The surface covered by this nanobody consisted mostly of loops, where hydrophobic side chains lay among exposed backbone groups. It belonged to the target, the ribonuclease P protein component from a bacterium of the Terrabacteria group.

The target sequence was: MQRHLRLRRQEDFASLRAHGQVWRHRLLILSVLPNGLPHNRYGFVTSKQLGHAVVRNRVRRLLREAVRGADPYLLPGHDMVFVARRTIASQPFAVVDEAVTSSLQRSGLWIEGQTS

The starting binder sequence was: QVQLQESGGGLVQAGGSLRLSCAASGITIKNNALAWYRQTPGKQRERIAIINNQGNTSYVDSVKGRFTISRDDAKNTMYLQMNSLIPEDTAVYYCNLMVIVNRKQDDFWGRGTQVTVSS

All structures and binding effects described here, however plausible, were computed rather than measured. Numbering ran sequentially along each chain, without an antibody scheme. Each candidate carried replacements in the parent sequence, the best binder up to that point.

The first candidate carried p.Val101Ser in CDR3, where the valine had only grazed target Thr115. Adding this replacement was predicted to make binding weaker. No reliable binding pose emerged, so contacts could not explain the loss, though the branched valine may have helped shape the loop.

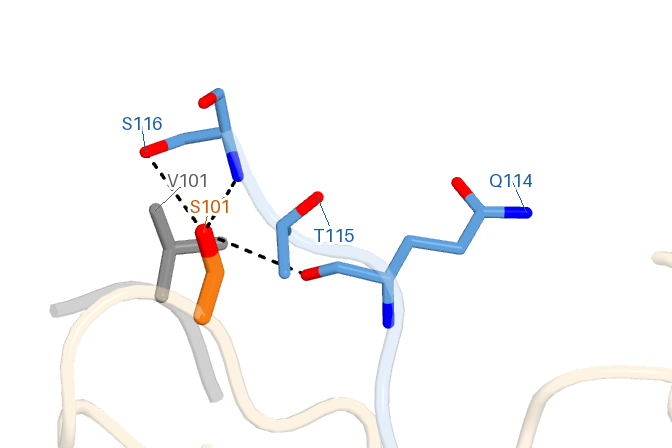
The p.Val101Ser replacement is shown near target Gln114, Thr115 and Ser116, with the old side chain gray, the new one orange and target residues blue. Each close-up shows one of several predicted models, with close polar atoms joined by dashes; the text goes by what most predictions agree on, which may be fewer bonds.

The second candidate combined p.Asn52Phe in CDR2 with p.Gln105Val in CDR3. Binder Asn52 had rested against target Leu75 and Ile111 and hydrogen-bonded to the backbone of Gly108 and Trp110, while the glutamine had brushed target Tyr73. There was reason to expect much weaker binding from this pair. The complex could not be modelled with confidence. Phenylalanine cannot supply an amide's hydrogen bonds, a plausible cause, although neither replacement was tested alone.

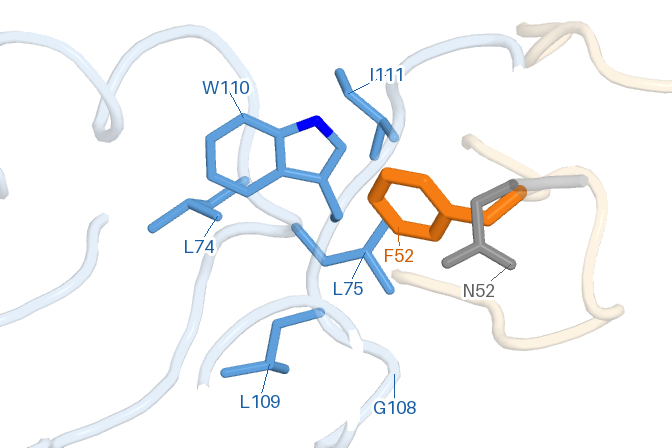
The p.Asn52Phe replacement is overlaid on the parent pose beside target Leu75, Gly108, Trp110 and Ile111.

Next came p.Ala33Ser in CDR1 with p.Asn53Phe in CDR2. The alanine had packed against target Ile111, and the asparagine had lightly touched target Trp110 and Glu112 through Gln114. For this pair, predicted binding went up sharply. The serine hydrogen-bonded to the backbone of target Ile111, the phenylalanine lay across Ile111, Glu112 and Gly113, and binder Asp61 gained contact with target Gly36. The added bond, the broader packing or both could have been responsible. This candidate became the parent sequence.

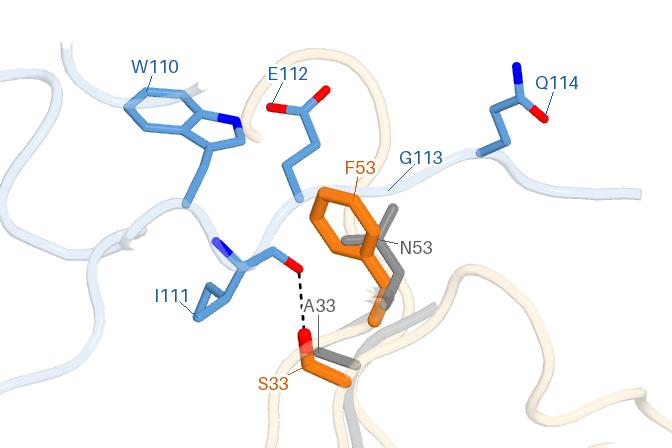
The p.Ala33Ser and p.Asn53Phe replacements are shown with target Trp110 through Gln114.

The fourth candidate carried p.Ile100Phe and p.Asp106Asn, both in CDR3. The isoleucine had packed against target Tyr73, Ile111 and Glu112, whereas the aspartate had no lasting contact. Adding both was expected to weaken binding greatly. The ring kept the same partners and the asparagine found none, but hydrogen bonds from binder Asn102 to target Glu112 and from binder Arg103 to target Thr101 disappeared, suggesting a shifted loop.

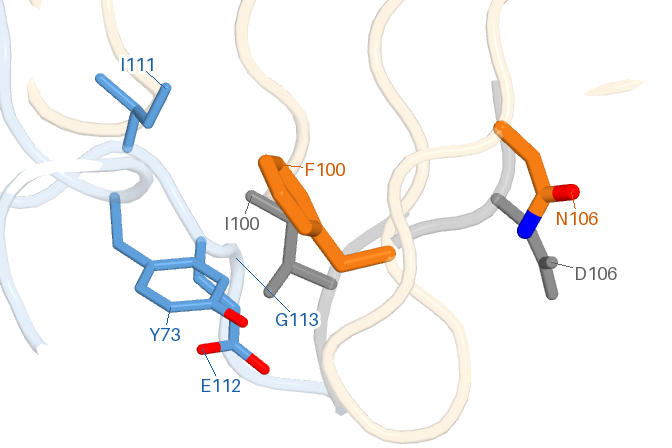
The p.Ile100Phe and p.Asp106Asn replacements are shown with target Tyr73, Ile111, Glu112 and Gly113.

The fifth candidate took p.Ile100Phe alone, at the same site against target Tyr73, Ile111 and Glu112. There was reason to expect weaker binding. Binder Phe53 gained contact with target Trp110, but the same two hydrogen bonds were lost, along with one from binder Arg103 to the backbone of target Gly69. The larger ring apparently disturbed its neighbours, and the milder decline implied that p.Asp106Asn had carried its own cost.

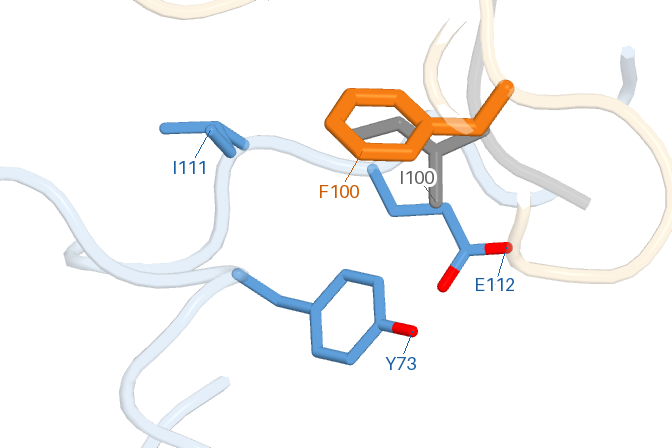
The p.Ile100Phe replacement is shown with target Tyr73, Ile111 and Glu112.

The sixth candidate paired p.Ile100Phe with p.Gln105Arg, changing both that packed isoleucine and the glutamine that skimmed target Tyr73. Here, predicted binding went up. The phenylalanine retained the isoleucine's partners, and the new arginine only brushed target Ile111. In the binder framework, Arg47 gained a hydrogen bond to the backbone of target Pro38 and packing against Pro76, although binder Ser58, Asn102 and Arg103 each lost a contact. Comparison with p.Ile100Phe alone credited p.Gln105Arg in this setting, perhaps through a change in how the binder sat. Both replacements entered the parent sequence.

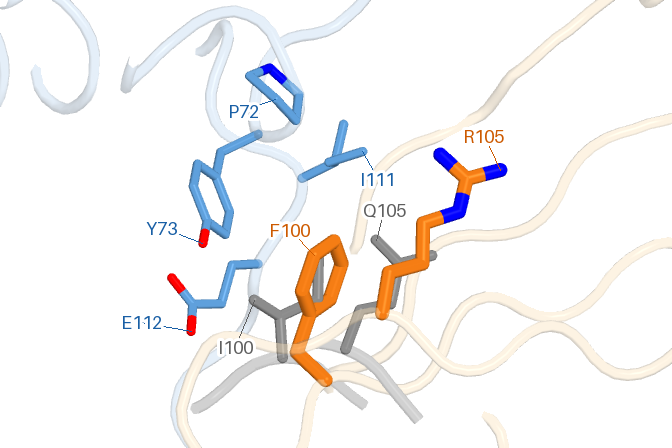
The p.Ile100Phe and p.Gln105Arg replacements are shown with target Pro72, Tyr73, Ile111 and Glu112.

The seventh candidate joined p.Asn56Val in CDR2 to p.Phe100Lys. The asparagine had hydrogen-bonded to the backbone of target Gly108, and the ring had lain against target Tyr73, Ile111 and Glu112. Adding the pair was predicted to make binding far weaker. No dependable pose was found. Valine lacks a polar side chain and lysine brings charge to a partly hydrophobic patch, so either could have been at fault.

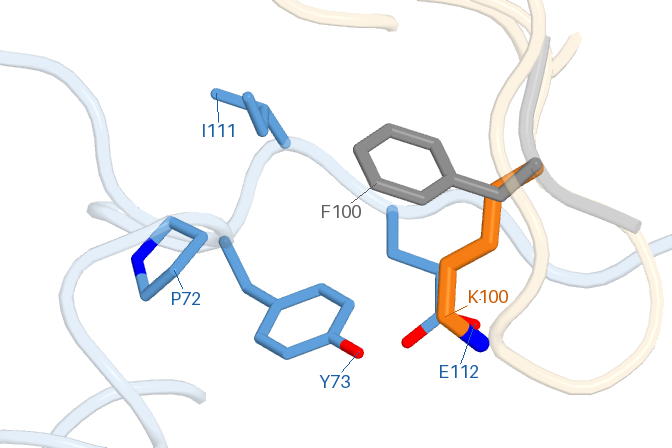
The p.Phe100Lys replacement is overlaid on the parent pose near target Tyr73, Ile111 and Glu112.

In the eighth candidate, p.Met98Leu and p.Arg105Trp changed two CDR3 residues that had scarcely reached target Ile111. There was reason to expect a large loss of binding. The binder's placement became uncertain, and such slight original contacts offered no explanation.

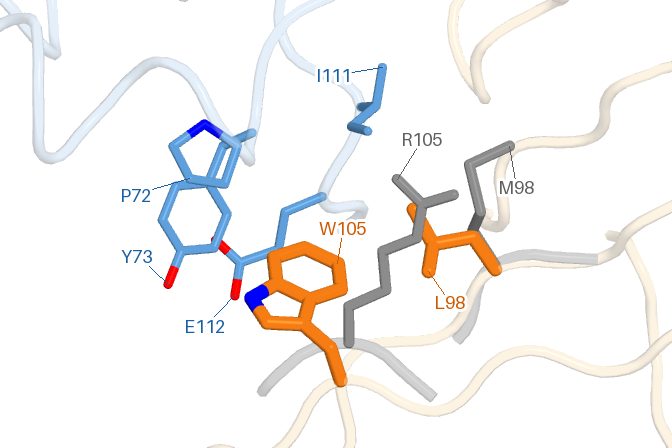
The p.Met98Leu and p.Arg105Trp replacements are overlaid on the parent pose near target Pro72, Tyr73, Ile111 and Glu112.

The ninth candidate combined p.Thr57Asn in CDR2 with p.Arg105Tyr, at residues that had grazed target Leu75 and Ile111, respectively. Computed binding fell steeply, again without a trustworthy pose. This candidate and the previous one both exchanged binder Arg105 for an aromatic residue, which cast suspicion on that change without isolating it.

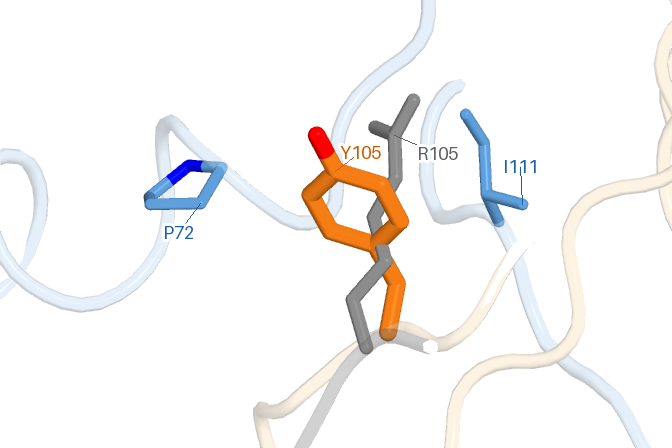
The p.Arg105Tyr replacement is shown with target Pro72 and Ile111.

The tenth candidate carried only p.Thr57Val, at the threonine bordering target Leu75. Adding it was expected to make little difference to binding. Valine kept the light contact, although binder Arg103 lost its packing against target Glu112. The similar branched shape probably sufficed without a hydroxyl. The parent sequence kept threonine.

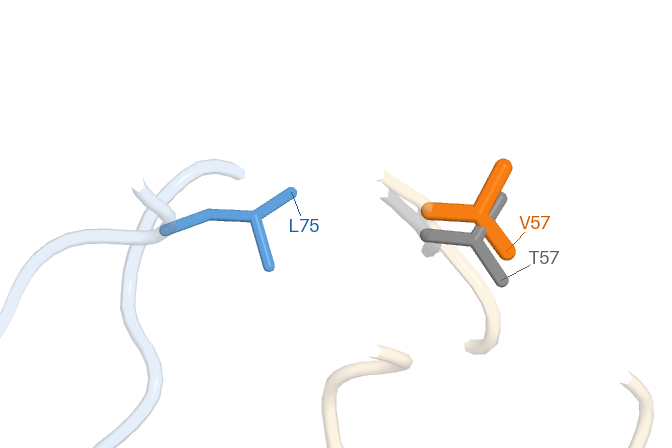
The p.Thr57Val replacement is shown with target Leu75.

The next replacement, p.Gly55Ser, altered a CDR2 glycine with no persistent target contact. There was reason to expect binding neither stronger nor weaker. Serine likewise found no partner, so it presumably had little to add and was not retained.

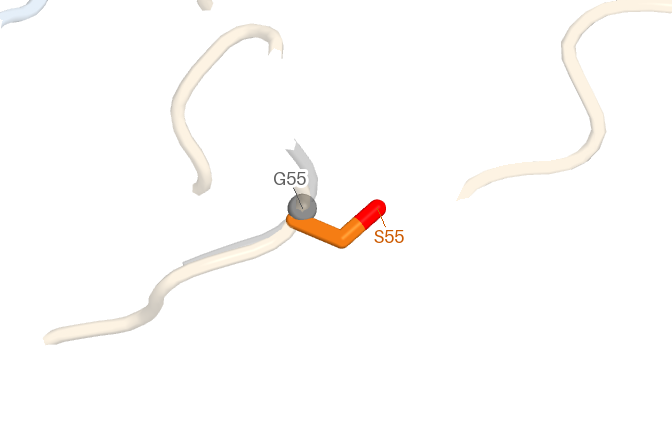
The p.Gly55Ser replacement is shown with no target residue near enough to draw.

The twelfth candidate combined p.Ile50Thr in CDR2 with p.Arg103Gln in CDR3. The isoleucine had covered target Leu75 and Pro76. The arginine had packed against target Tyr73 and Glu112, making a backbone hydrogen bond with the former and a salt bridge with the latter. Predicted binding went down markedly, and no convincing pose remained. Reduced hydrophobic packing and the missing positive charge were both plausible causes.

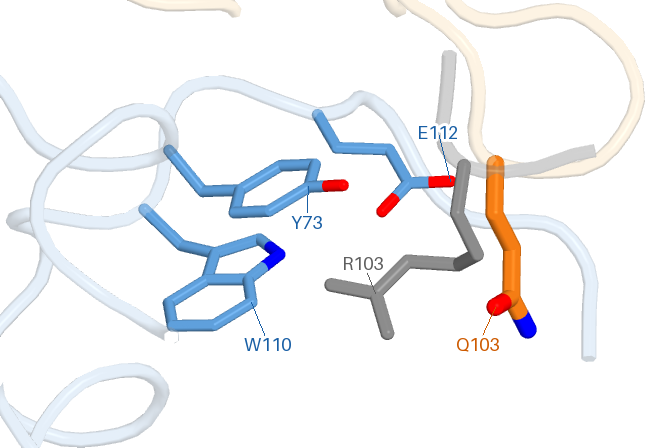
The p.Arg103Gln replacement is shown with target Tyr73, Trp110 and Glu112.

The thirteenth candidate carried p.Asn31Ile in CDR1 and p.Asn52Tyr. Binder Asn31 had skimmed target Gly113 and Gln114, while binder Asn52 had bonded to the backbone of target Gly108 and Trp110. Adding both was predicted to weaken binding severely. The pose was unresolved. As with phenylalanine earlier, a bulky ring probably fitted poorly where a compact amide had met the backbone, though p.Asn31Ile may have contributed.

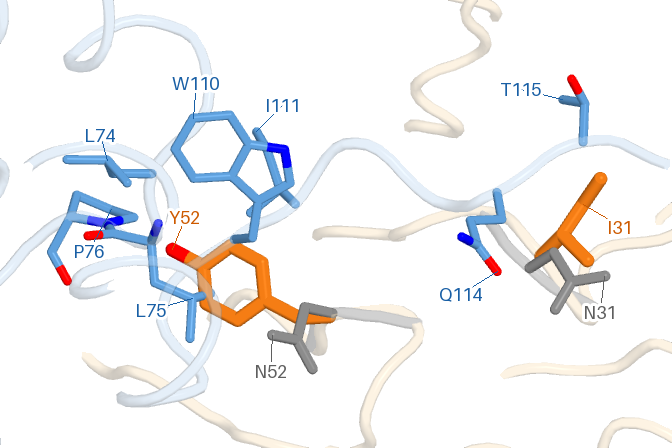
The p.Asn31Ile and p.Asn52Tyr replacements are overlaid on the parent pose near target Leu75, Trp110, Ile111 and Gln114.

The replacement p.Ser58Tyr changed a CDR2 serine that had hydrogen-bonded to the backbone of target Pro76. There was reason to expect much weaker binding. Tyrosine packed against target Pro76 and Gly77 but gave up that bond. Binder Arg47 also lost its hold on target Pro38 and Pro76, and binder Asp61 its backbone bond to target Gly36, suggesting that the ring pushed the framework away.

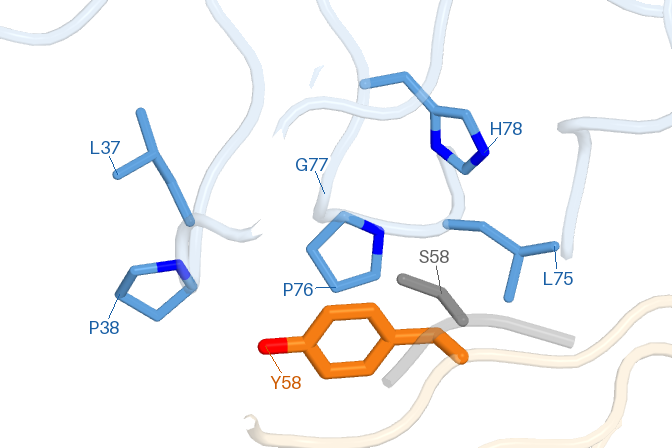
The p.Ser58Tyr replacement is shown with target Pro38, Pro76 and Gly77.

Another candidate carried p.Met98Ile, at the methionine that had just reached target Ile111. With this replacement, predicted binding went up. Isoleucine made no sustained target contact, so the interface did not explain the gain; its branched side chain may have steadied the base of CDR3. It entered the parent sequence.

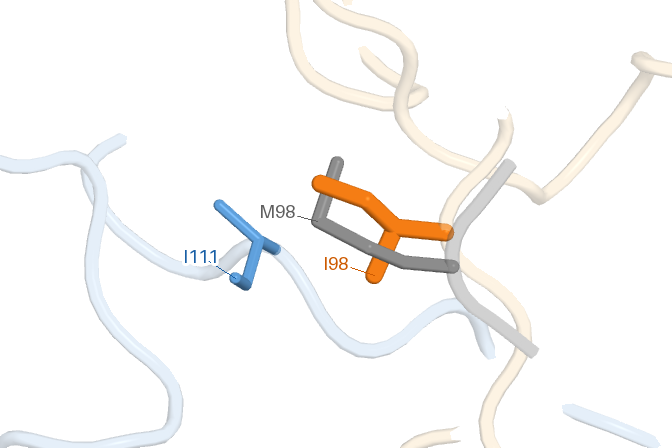
The p.Met98Ile replacement is shown with target Ile111.

The replacement p.Phe100Tyr put a hydroxyl on the ring lying against target Tyr73, Ile111 and Glu112. Adding it was expected to make binding far weaker. Tyrosine kept those contacts and even hydrogen-bonded to the backbone of target Pro72, leaving the loss unexplained. Stripping water from the hydroxyl may have cost more than the bond returned.

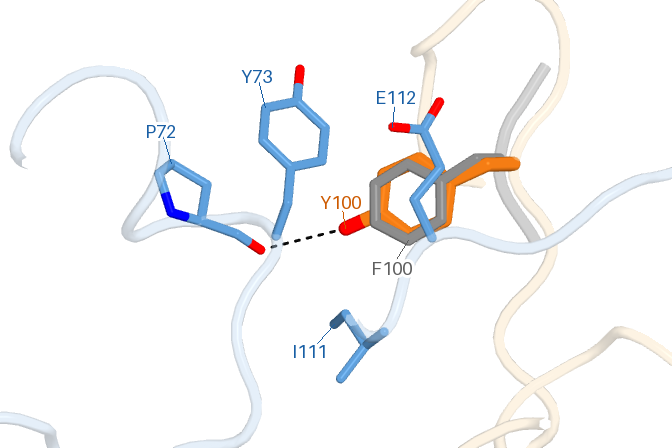
The p.Phe100Tyr replacement is shown with target Pro72, Tyr73, Ile111 and Glu112.

The best design overall thus carried p.Ala33Ser, p.Asn53Phe, p.Met98Ile, p.Ile100Phe and p.Gln105Arg. Its interface was modelled with confidence, and its predicted binding was far better than at the start.

Its sequence was: QVQLQESGGGLVQAGGSLRLSCAASGITIKNNSLAWYRQTPGKQRERIAIINFQGNTSYVDSVKGRFTISRDDAKNTMYLQMNSLIPEDTAVYYCNLIVFVNRKRDDFWGRGTQVTVSS

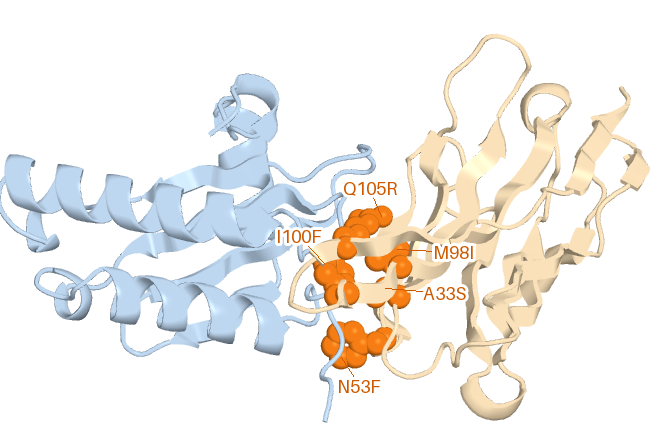
The whole complex is shown with the target pale blue, the binder pale orange and the side chains that differ from the start as orange spheres.

The predictions favored a binder that met this target's exposed backbone with small polar side chains, namely Ser33, Asn52, Asn56 and Ser58, supported by framework Arg47 and Asp61. They favored hydrophobic packing alongside these bonds: binder Ile50 on target Leu75 and Pro76, binder Phe53 along target Trp110 through Gly113, and binder Phe100 against target Tyr73 and Ile111. Binder Arg103 supplied a positive charge for target Glu112. Within CDR3, Ile98 was preferred despite making no steady contact, and Phe100 was favored only together with Arg105. The predictions argued against tyrosine at binder positions 58 and 100 and, less certainly because those replacements came in pairs, against aromatic rings at 52 and 105, lysine at 100, and the loss of Ile50 or Arg103.